Researcher: An arginine on one of the target's strands is gripped by both chains of the starting antibody Fv. The target is a WYL domain-containing protein from Eubacteriales.

Target: MVNYFLKASLERNQPITIIYMKDDEITERNIKVFEINNGNVKAFCFLRNQNRIFKIKNILSASFSQNGYKIAK

Starting Fv: VH: QVQLQQPGTDLVKPGASVKLSCKASGYTYTFYNYHWVKQRPGQGLEWIGNIFPLLGYFNQNEKFKNKATLTVDKSSSTAYMHLSSLTSEDSAVYYCAIDQVEHFYWGQGTTLTVSS VL: DIVMTQSQKFMSTSVGDRVSVTCKASQNIDDDLAWYQQKPGQSPKALIYSASKRASGVPDRFTGSGSGTDFTLTISDVQSEDLTEYFCEQSYSTPHTFGGGTKLEIK

Structure prediction before any mutation:
Amino acid sequence: MVNYFLKASLERNQPITIIYMKDDEITERNIKVFEINNGNVKAFCFLRNQNRIFKIKNILSASFSQNGYKIAK
Amino acid sequence: QVQLQQPGTDLVKPGASVKLSCKASGYTYTFYNYHWVKQRPGQGLEWIGNIFPLLGYFNQNEKFKNKATLTVDKSSSTAYMHLSSLTSEDSAVYYCAIDQVEHFYWGQGTTLTVSS
Amino acid sequence: DIVMTQSQKFMSTSVGDRVSVTCKASQNIDDDLAWYQQKPGQSPKALIYSASKRASGVPDRFTGSGSGTDFTLTISDVQSEDLTEYFCEQSYSTPHTFGGGTKLEIK
Repeated sequence: MVNYFLKASLERNQPITIIYMKDDEITERNIKVFEINNGNVKAFCFLRNQNRIFKIKNILSASFSQNGYKIAK
Repeated sequence: QVQLQQPGTDLVKPGASVKLSCKASGYTYTFYNYHWVKQRPGQGLEWIGNIFPLLGYFNQNEKFKNKATLTVDKSSSTAYMHLSSLTSEDSAVYYCAIDQVEHFYWGQGTTLTVSS
Repeated sequence: DIVMTQSQKFMSTSVGDRVSVTCKASQNIDDDLAWYQQKPGQSPKALIYSASKRASGVPDRFTGSGSGTDFTLTISDVQSEDLTEYFCEQSYSTPHTFGGGTKLEIK
């Protein structure tokens, strides 16, 4: 299930929402995937406004985000 | 490897506007997330904002909301920052940078001097 | 805005020494911290990202540590080319913010 959304985000230029675990903390991240390689995901993270690497094993769930995700100005 | 080309210097008068450029070359991605950073002597570095035209996304430091406007020409892979109503406080080195992963790759910067 | 503080603007050291540059965040930023080196007349170059990961091509004498609010860049076996300026940057939230810089100088 998670792998489907990662691949869909990569191929469709579409944001997805993941629940991500890092150092025993769970966060919700809206991301756009650019690369999937050997258990890692390179994606733009809207929360951090920067590209990040996510470990697939730490992605607890994934779903599609609202299209055209933007920060209000 | 990616290269970011910025003009080295620009000299402008108070009250004028300027459009700073940042041309990306040698980069293989079809999308660029361009960031702009201001560096004044003794004032350190200030993040101005970013533009990511592939996602229709931009974000800007509130401090620069009415000062800087960010645009991109995708066909030439060139990012622009328009600075308006220039004062001596706008004299600085302006860097463009691209978001690699968890850090920036920086252009060489444009030294802007606002003087009469 | 998250304030990044580098309390020492200047530090004196010698070639071969071990020196530590510190950076303190005004709130928790997890490990969303990068270290940059800037030589005079040059643009910043990334050294460390994610608080402790070396950027490509960075010598292993540069190490980063810390999380939360207190971060350290350690340079072991200081070389003459390391006698320049270092900035931290947080990317936890916008606006992204930088420390004021620390310049390493010869004793």

What surrounds that arginine?

Modeller: It is Arg52, in a polar stretch beginning at Arg48, beside an aromatic patch formed by Phe44 and Phe46. Numbering is sequential along each chain; antibody residues carry VH or VL, and unlabelled ones are the target's. All structures and binding changes here are computed, not measured.

Researcher: Which way does binding move with VH F31I and F52L plus VL D32V and S91L?

Modeller: Sharply downward, in the prediction. In the parent, our best design so far, VL Asp32 forms salt bridges with Arg48 and Arg52, and VL Ser91 hydrogen-bonds to Gln50 and Arg52. VH Phe52 rests against Phe44, while VH Phe31 has no steady partner. The mutant has no reliable placement. Hydrophobic replacements cannot supply those polar bonds, a plausible cause, though no edit is isolated.

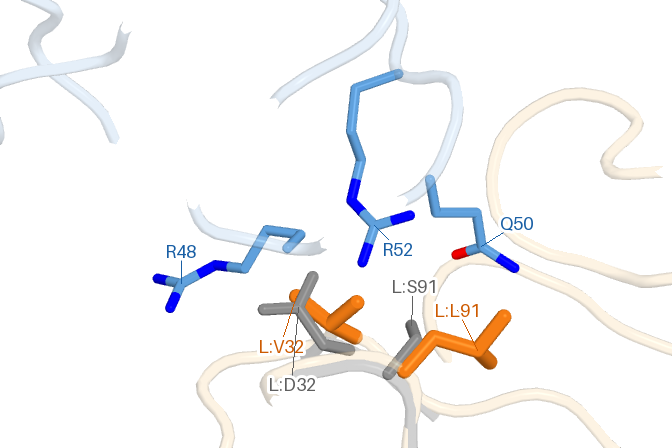
VL S91L and D32V near Arg48, Gln50 and Arg52, with old side chains gray, new ones orange and target residues blue. In every panel, a dashed line is a polar contact in that particular model; the discussion ignores those that don't recur across predictions.

Researcher: How would VH D99L change engagement?

Modeller: It is predicted to weaken greatly. VH Asp99, in CDR-H3, lies against Gln50 and Asn51 and hydrogen-bonds with the latter's backbone. Leucine's side chain cannot make that bond, which may be why no convincing pose emerges.

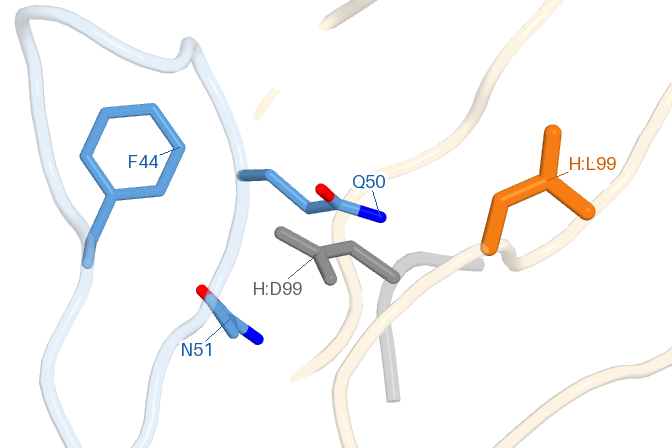
VH D99L with Phe44, Gln50 and Asn51.

Researcher: Keep or cut VH F52N and E102D with VL S91L?

Modeller: Cut; predicted binding is far worse. VH Glu102 pairs backbones with Asn51, leans on Arg52 and bonds to Ile53's backbone, which shorter aspartate may not reach. The mutant also gives up the ring against Phe44 and the VL Ser91 hydroxyl. Its pose is uncertain, and the blame cannot be divided.

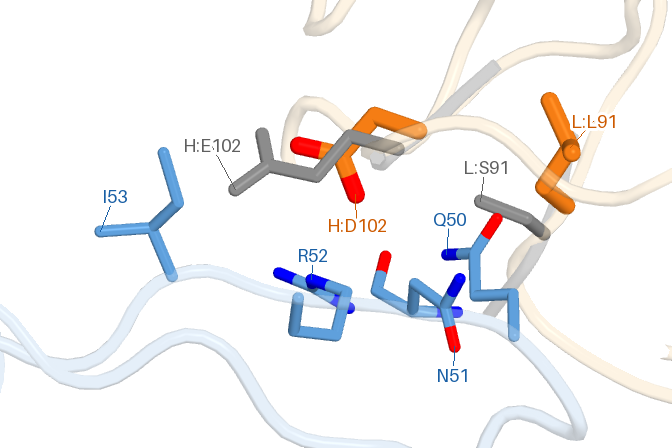
VH E102D and VL S91L with Gln50, Asn51, Arg52 and Ile53.

Researcher: What direction for VH F58R, H103E and F104Y?

Modeller: No clear predicted change, so the parent stays. VH 58, in CDR-H2, trades contact with Lys73 for a hydrogen bond to its backbone. In CDR-H3, VH 103 loses a faint touch on Gln50 and VH 104 keeps one. These positions look peripheral.

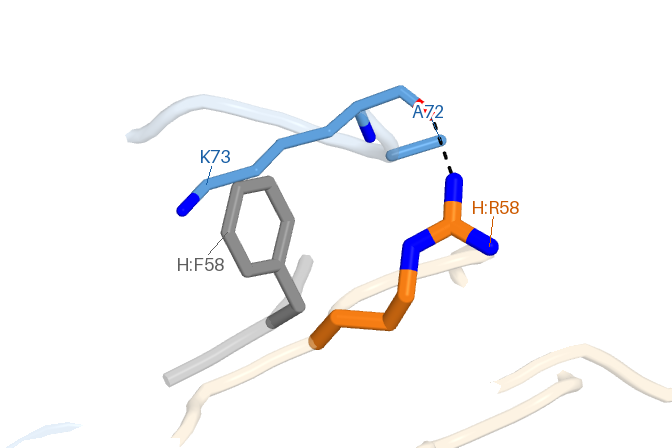
VH F58R with Ala72 and Lys73.

Researcher: What do VH N33V, Y57L and Q100H do to engagement?

Modeller: They weaken it severely in the model, leaving no dependable pose. VH Asn33 and VH Gln100 only graze Phe44 and Asn51 respectively, whereas VH Tyr57 lies across Phe44, Phe46 and Lys70. Losing that broad ring is my suspect, although the edits come together.

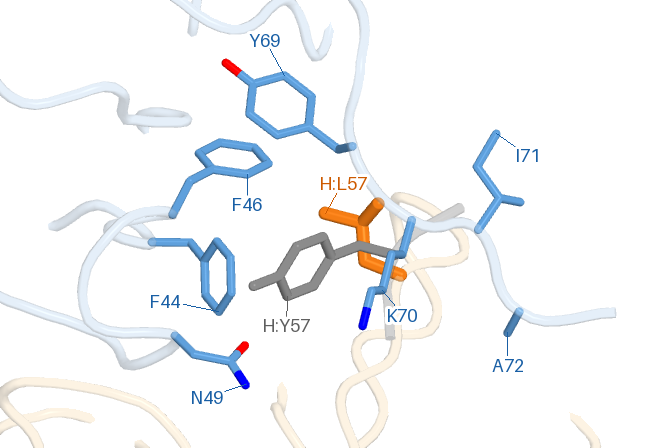
VH Y57L with Phe44, Phe46, Lys70 and neighbouring residues.

Researcher: Your call on VH L55M?

Modeller: Indifferent; predicted binding is flat, and leucine stays. This CDR-H2 residue keeps Lys32 and Phe46 but exchanges Phe44 for Pro15, while VH Asn33 picks up Phe44. Either hydrophobic side chain seems to fill the space adequately.

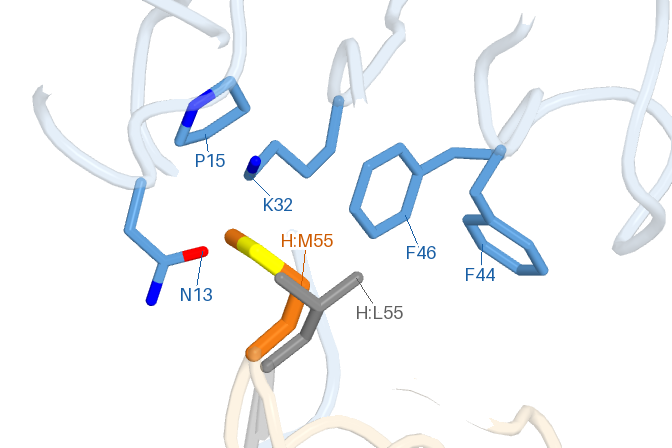
VH L55M with Pro15, Lys32, Phe44 and Phe46.

Researcher: Which way does VL Y92H take binding?

Modeller: Upward in the prediction, making this mutant the parent. Both rings, in CDR-L3, sit against Arg48 and bond to it through their own backbone. VH Phe58 gains contact with Lys70 elsewhere, but the local contacts do not explain the improvement.

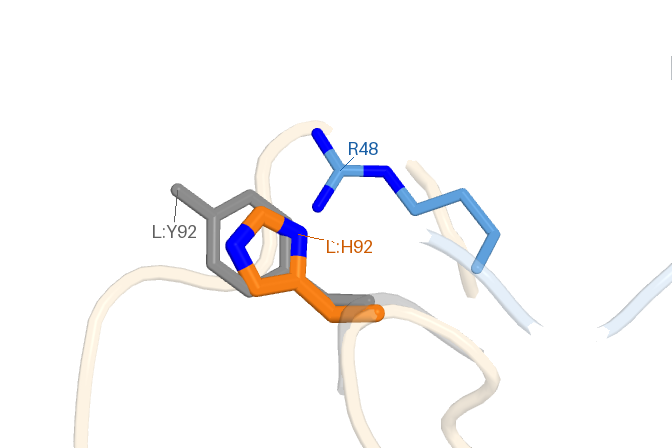
VL Y92H with Arg48.

Researcher: How does engagement respond to VH H35T, N50Y, G56W and Y57F?

Modeller: The model has it weakening drastically. In the parent, VH His35 brushes Asn49, VH Asn50 hydrogen-bonds to it, VH Gly56 pairs backbones with Ala72, and VH Tyr57 covers Phe44, Phe46 and Tyr69. The mutant cannot be placed reliably. Large new rings may crowd the interface, but no single cause is established.

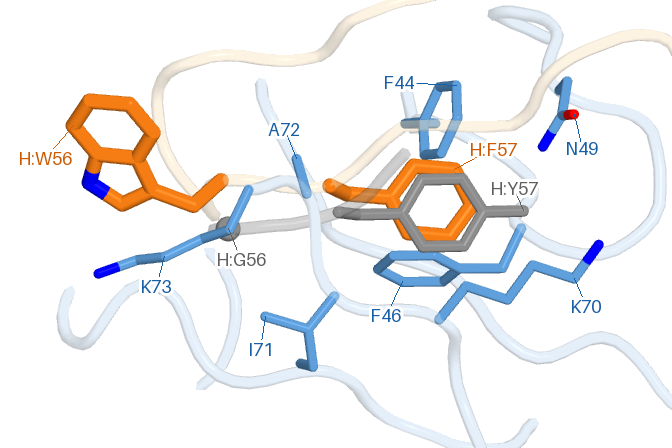
VH Y57F and G56W with Phe44, Phe46, Asn49 and Ala72.

Researcher: Is VH F58R alone worth keeping?

Modeller: Indifferent; computed binding hardly moves, so phenylalanine stays. Its ring lies along Lys70, Ile71 and Ala72, whereas arginine finds no steady partner, and neighbouring contacts with Tyr69 and Ala72 vanish too. The target's tail apparently contributes little here.

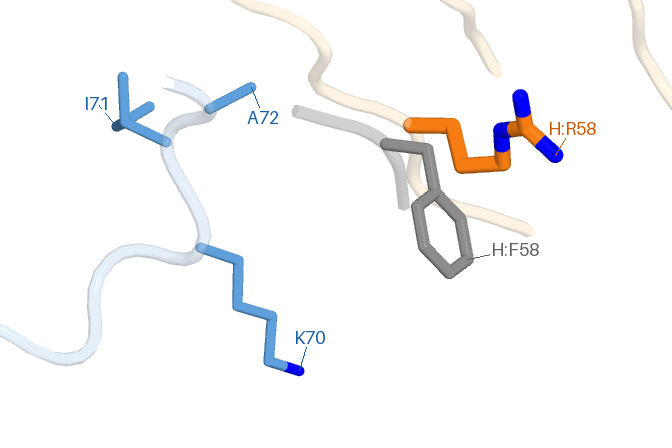
VH F58R with Lys70, Ile71 and Ala72.

Researcher: And the direction for VL H96W?

Modeller: Steeply downward, as predicted for this parent. VL His96, in CDR-L3, hydrogen-bonds to Arg48's backbone and sits against Asn49. With tryptophan there is no trustworthy pose; perhaps the larger ring fits poorly in these surroundings.

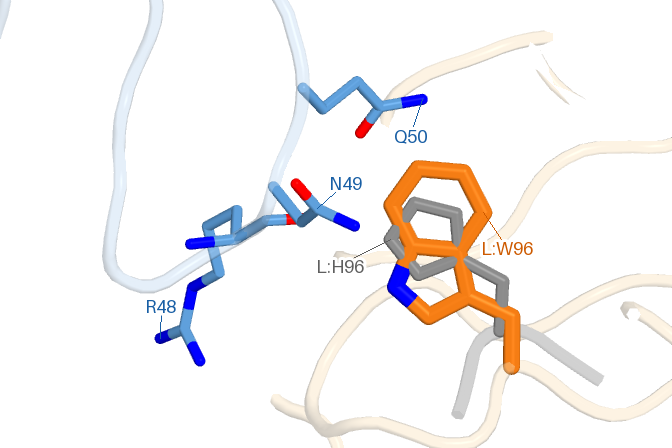
VL H96W with Arg48, Asn49 and Gln50.

Researcher: Would VH G56E alter engagement?

Modeller: Predicted engagement is essentially unchanged, and the parent stands. Glutamate keeps glycine's backbone bond with Ala72, an interaction that needs no particular side chain.

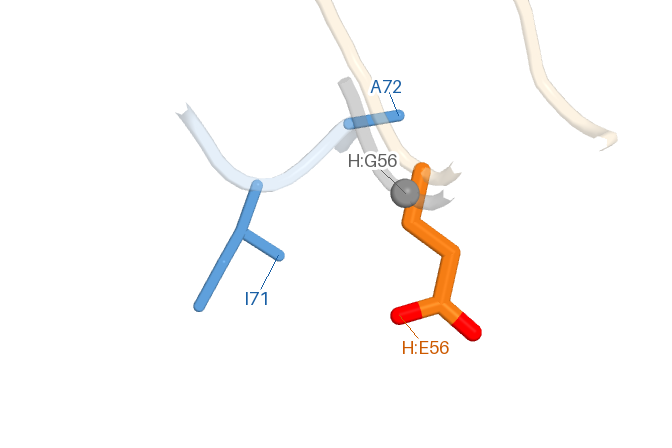
VH G56E with Ile71 and Ala72.

Researcher: Keep or cut VH F31G?

Modeller: Indifferent; expected binding is level, so it is not adopted. The CDR-H1 phenylalanine only skims Phe34, and glycine has no lasting contact, so the ring seems dispensable.

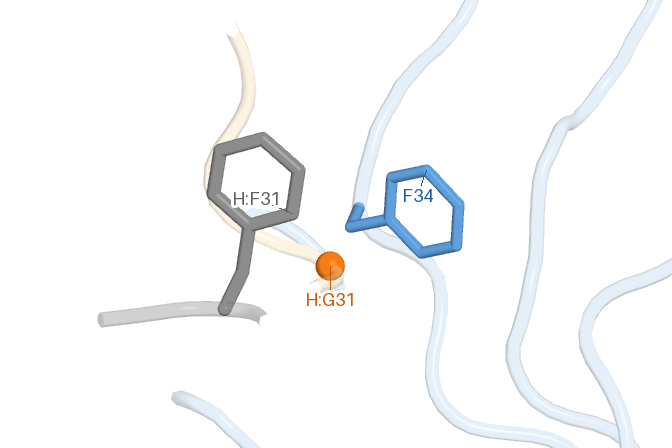
VH F31G with Phe34.

Researcher: Where does VH N59Q send binding?

Modeller: Downward, by the prediction. This CDR-H2 residue shifts from light contact with Asn49 and Lys70 to light contact with Phe46 and Asn49. VH Phe52 gains Phe34, but VH Ile51 and VH Phe58 lose contacts along the tail. The longer amide may nudge the loop, though tail contacts alone are a weak explanation, since VH F58R sheds them harmlessly.

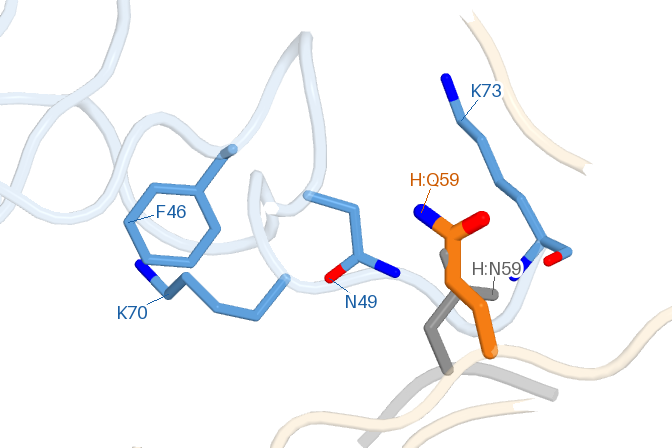
VH N59Q with Phe46, Asn49, Lys70 and Lys73.

Researcher: How would VH F31G, L54P, G56E and F104L together affect engagement?

Modeller: They strengthen it in the model, and all enter the parent. VH Gly31 now bonds through its backbone to Asn51. VH Pro54 replaces leucine's contact with Asn13 by a backbone hydrogen bond, and nearby VH Phe52 gains Lys32. VH Glu56 lets go of Ala72, while VH Leu104 still just reaches Gln50. Proline may stiffen CDR-H2 helpfully, but credit belongs to the set; VH F31G and G56E are each neutral alone.

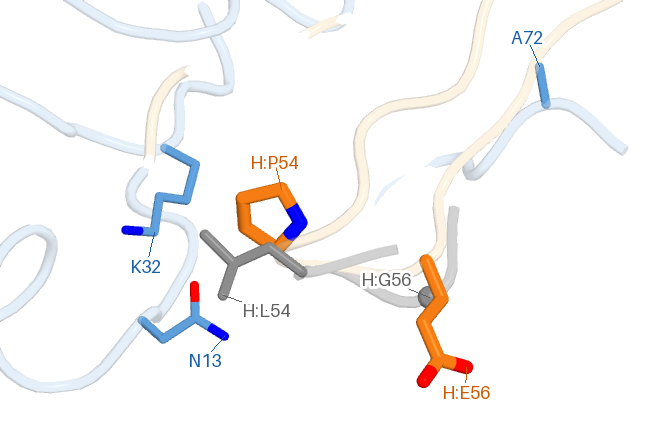
VH G56E and L54P with Asn13, Lys32 and Ala72.

Researcher: Your verdict on VH Y32D and V101I with VL H96W?

Modeller: Keep; predicted binding improves, giving a new parent. VH Ile101 retains valine's contacts with Asn51, Arg52 and Ile53 and adds Lys42. VL Trp96 trades the bond to Arg48 for contact with Gln50, and VH 32 has no steady partner either way. VH Glu102 gains a salt bridge to Arg52 as VL Ser91 loses its bonds there. Tryptophan is costly alone in an earlier parent, so its effect evidently depends on context; which edit helps is unresolved.

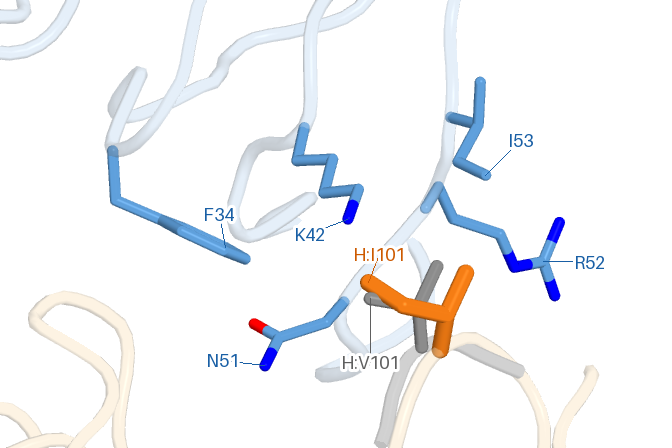
VH V101I with Lys42, Asn51, Arg52 and Ile53.

Researcher: Any shift in binding with VH Y34F?

Modeller: None of note is predicted, so tyrosine stays. Neither ring at this CDR-H1 position steadily meets the target, and the hydroxyl appears unimportant.

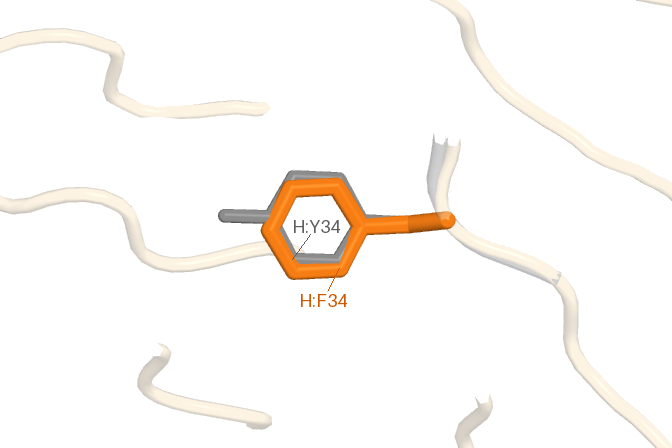
VH Y34F, with no target residue close enough to draw.

Researcher: What happens to engagement with VH P53A?

Modeller: Modelled engagement strengthens, and alanine joins the parent. Neither residue steadily touches the target, and VH Asp99 even loses contact with Gln50, so contacts do not explain it. Removing a proline beside VH Pro54 might let CDR-H2 settle more comfortably.

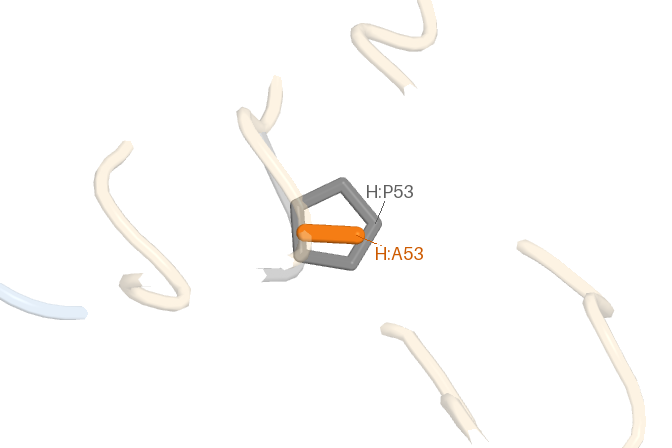
VH P53A, with no target residue close enough to draw.

Researcher: Keep or cut VH Y57D?

Modeller: Cut; predicted binding worsens greatly. Tyrosine spans Phe44, Phe46, Tyr69 and Lys70, whereas aspartate merely grazes Asn51 in a different pose. A small charged group presumably cannot cover that aromatic surface.

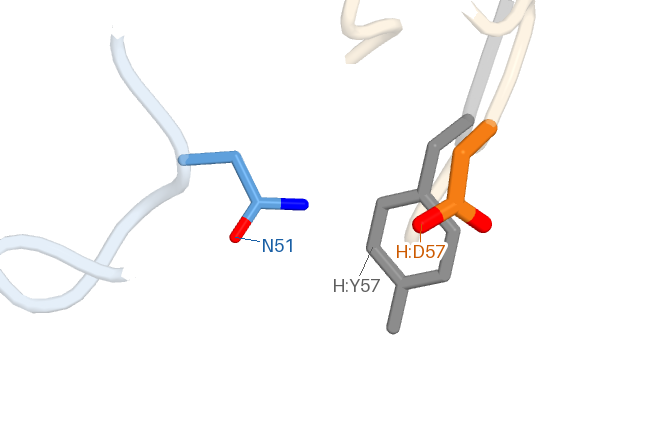
VH Y57D with Asn51.

Researcher: Which design comes out best overall?

Modeller: The one carrying VH F31G, Y32D, P53A, L54P, G56E, V101I and F104L with VL Y92H and H96W. Its predicted binding is far better than the starting design's, and its interface is modelled with confidence.

Best design: VH: QVQLQQPGTDLVKPGASVKLSCKASGYTYTGDNYHWVKQRPGQGLEWIGNIFAPLEYFNQNEKFKNKATLTVDKSSSTAYMHLSSLTSEDSAVYYCAIDQIEHLYWGQGTTLTVSS VL: DIVMTQSQKFMSTSVGDRVSVTCKASQNIDDDLAWYQQKPGQSPKALIYSASKRASGVPDRFTGSGSGTDFTLTISDVQSEDLTEYFCEQSHSTPWTFGGGTKLEIK

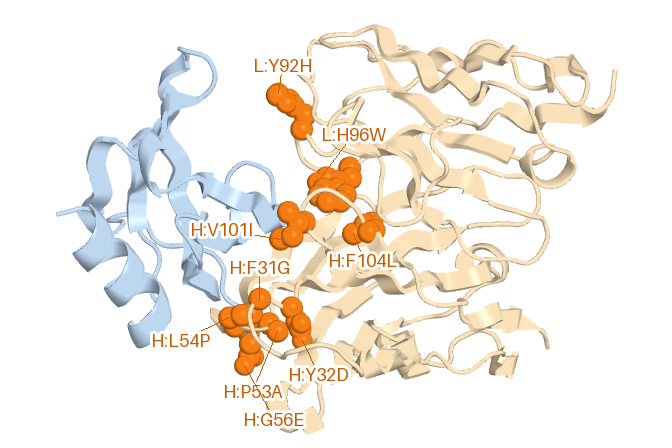
The final complex, with the target pale blue, the binder pale orange and side chains differing from the start as orange spheres.

Researcher: So what does this target want from a binder?

Modeller: The predictions favor polar partners along Arg48 to Arg52. Acidic VL Asp30, VL Asp32 and VH Glu102 meet the arginines, while VH Asn50, VL Ser91 and VH Asp99 hydrogen-bond with Asn49, Gln50 and Asn51 respectively. Histidine is preferred to tyrosine at VL 92, and VH Ile101 supplies hydrophobic contact beside Ile53.

Over Phe44 and Phe46, they favor aromatic VH Tyr57 and VH Phe52, with leucine or methionine at VH 55 and alanine rather than proline at VH 53. Single edits argue against leucine at VH 99, aspartate at VH 57 and glutamine at VH 59. Grouped edits suggest, less firmly, avoiding hydrophobic replacements at VL 32 and VL 91 or extra bulk at VH 50 and VH 56. Tryptophan at VL 96 is favored only in company with other edits.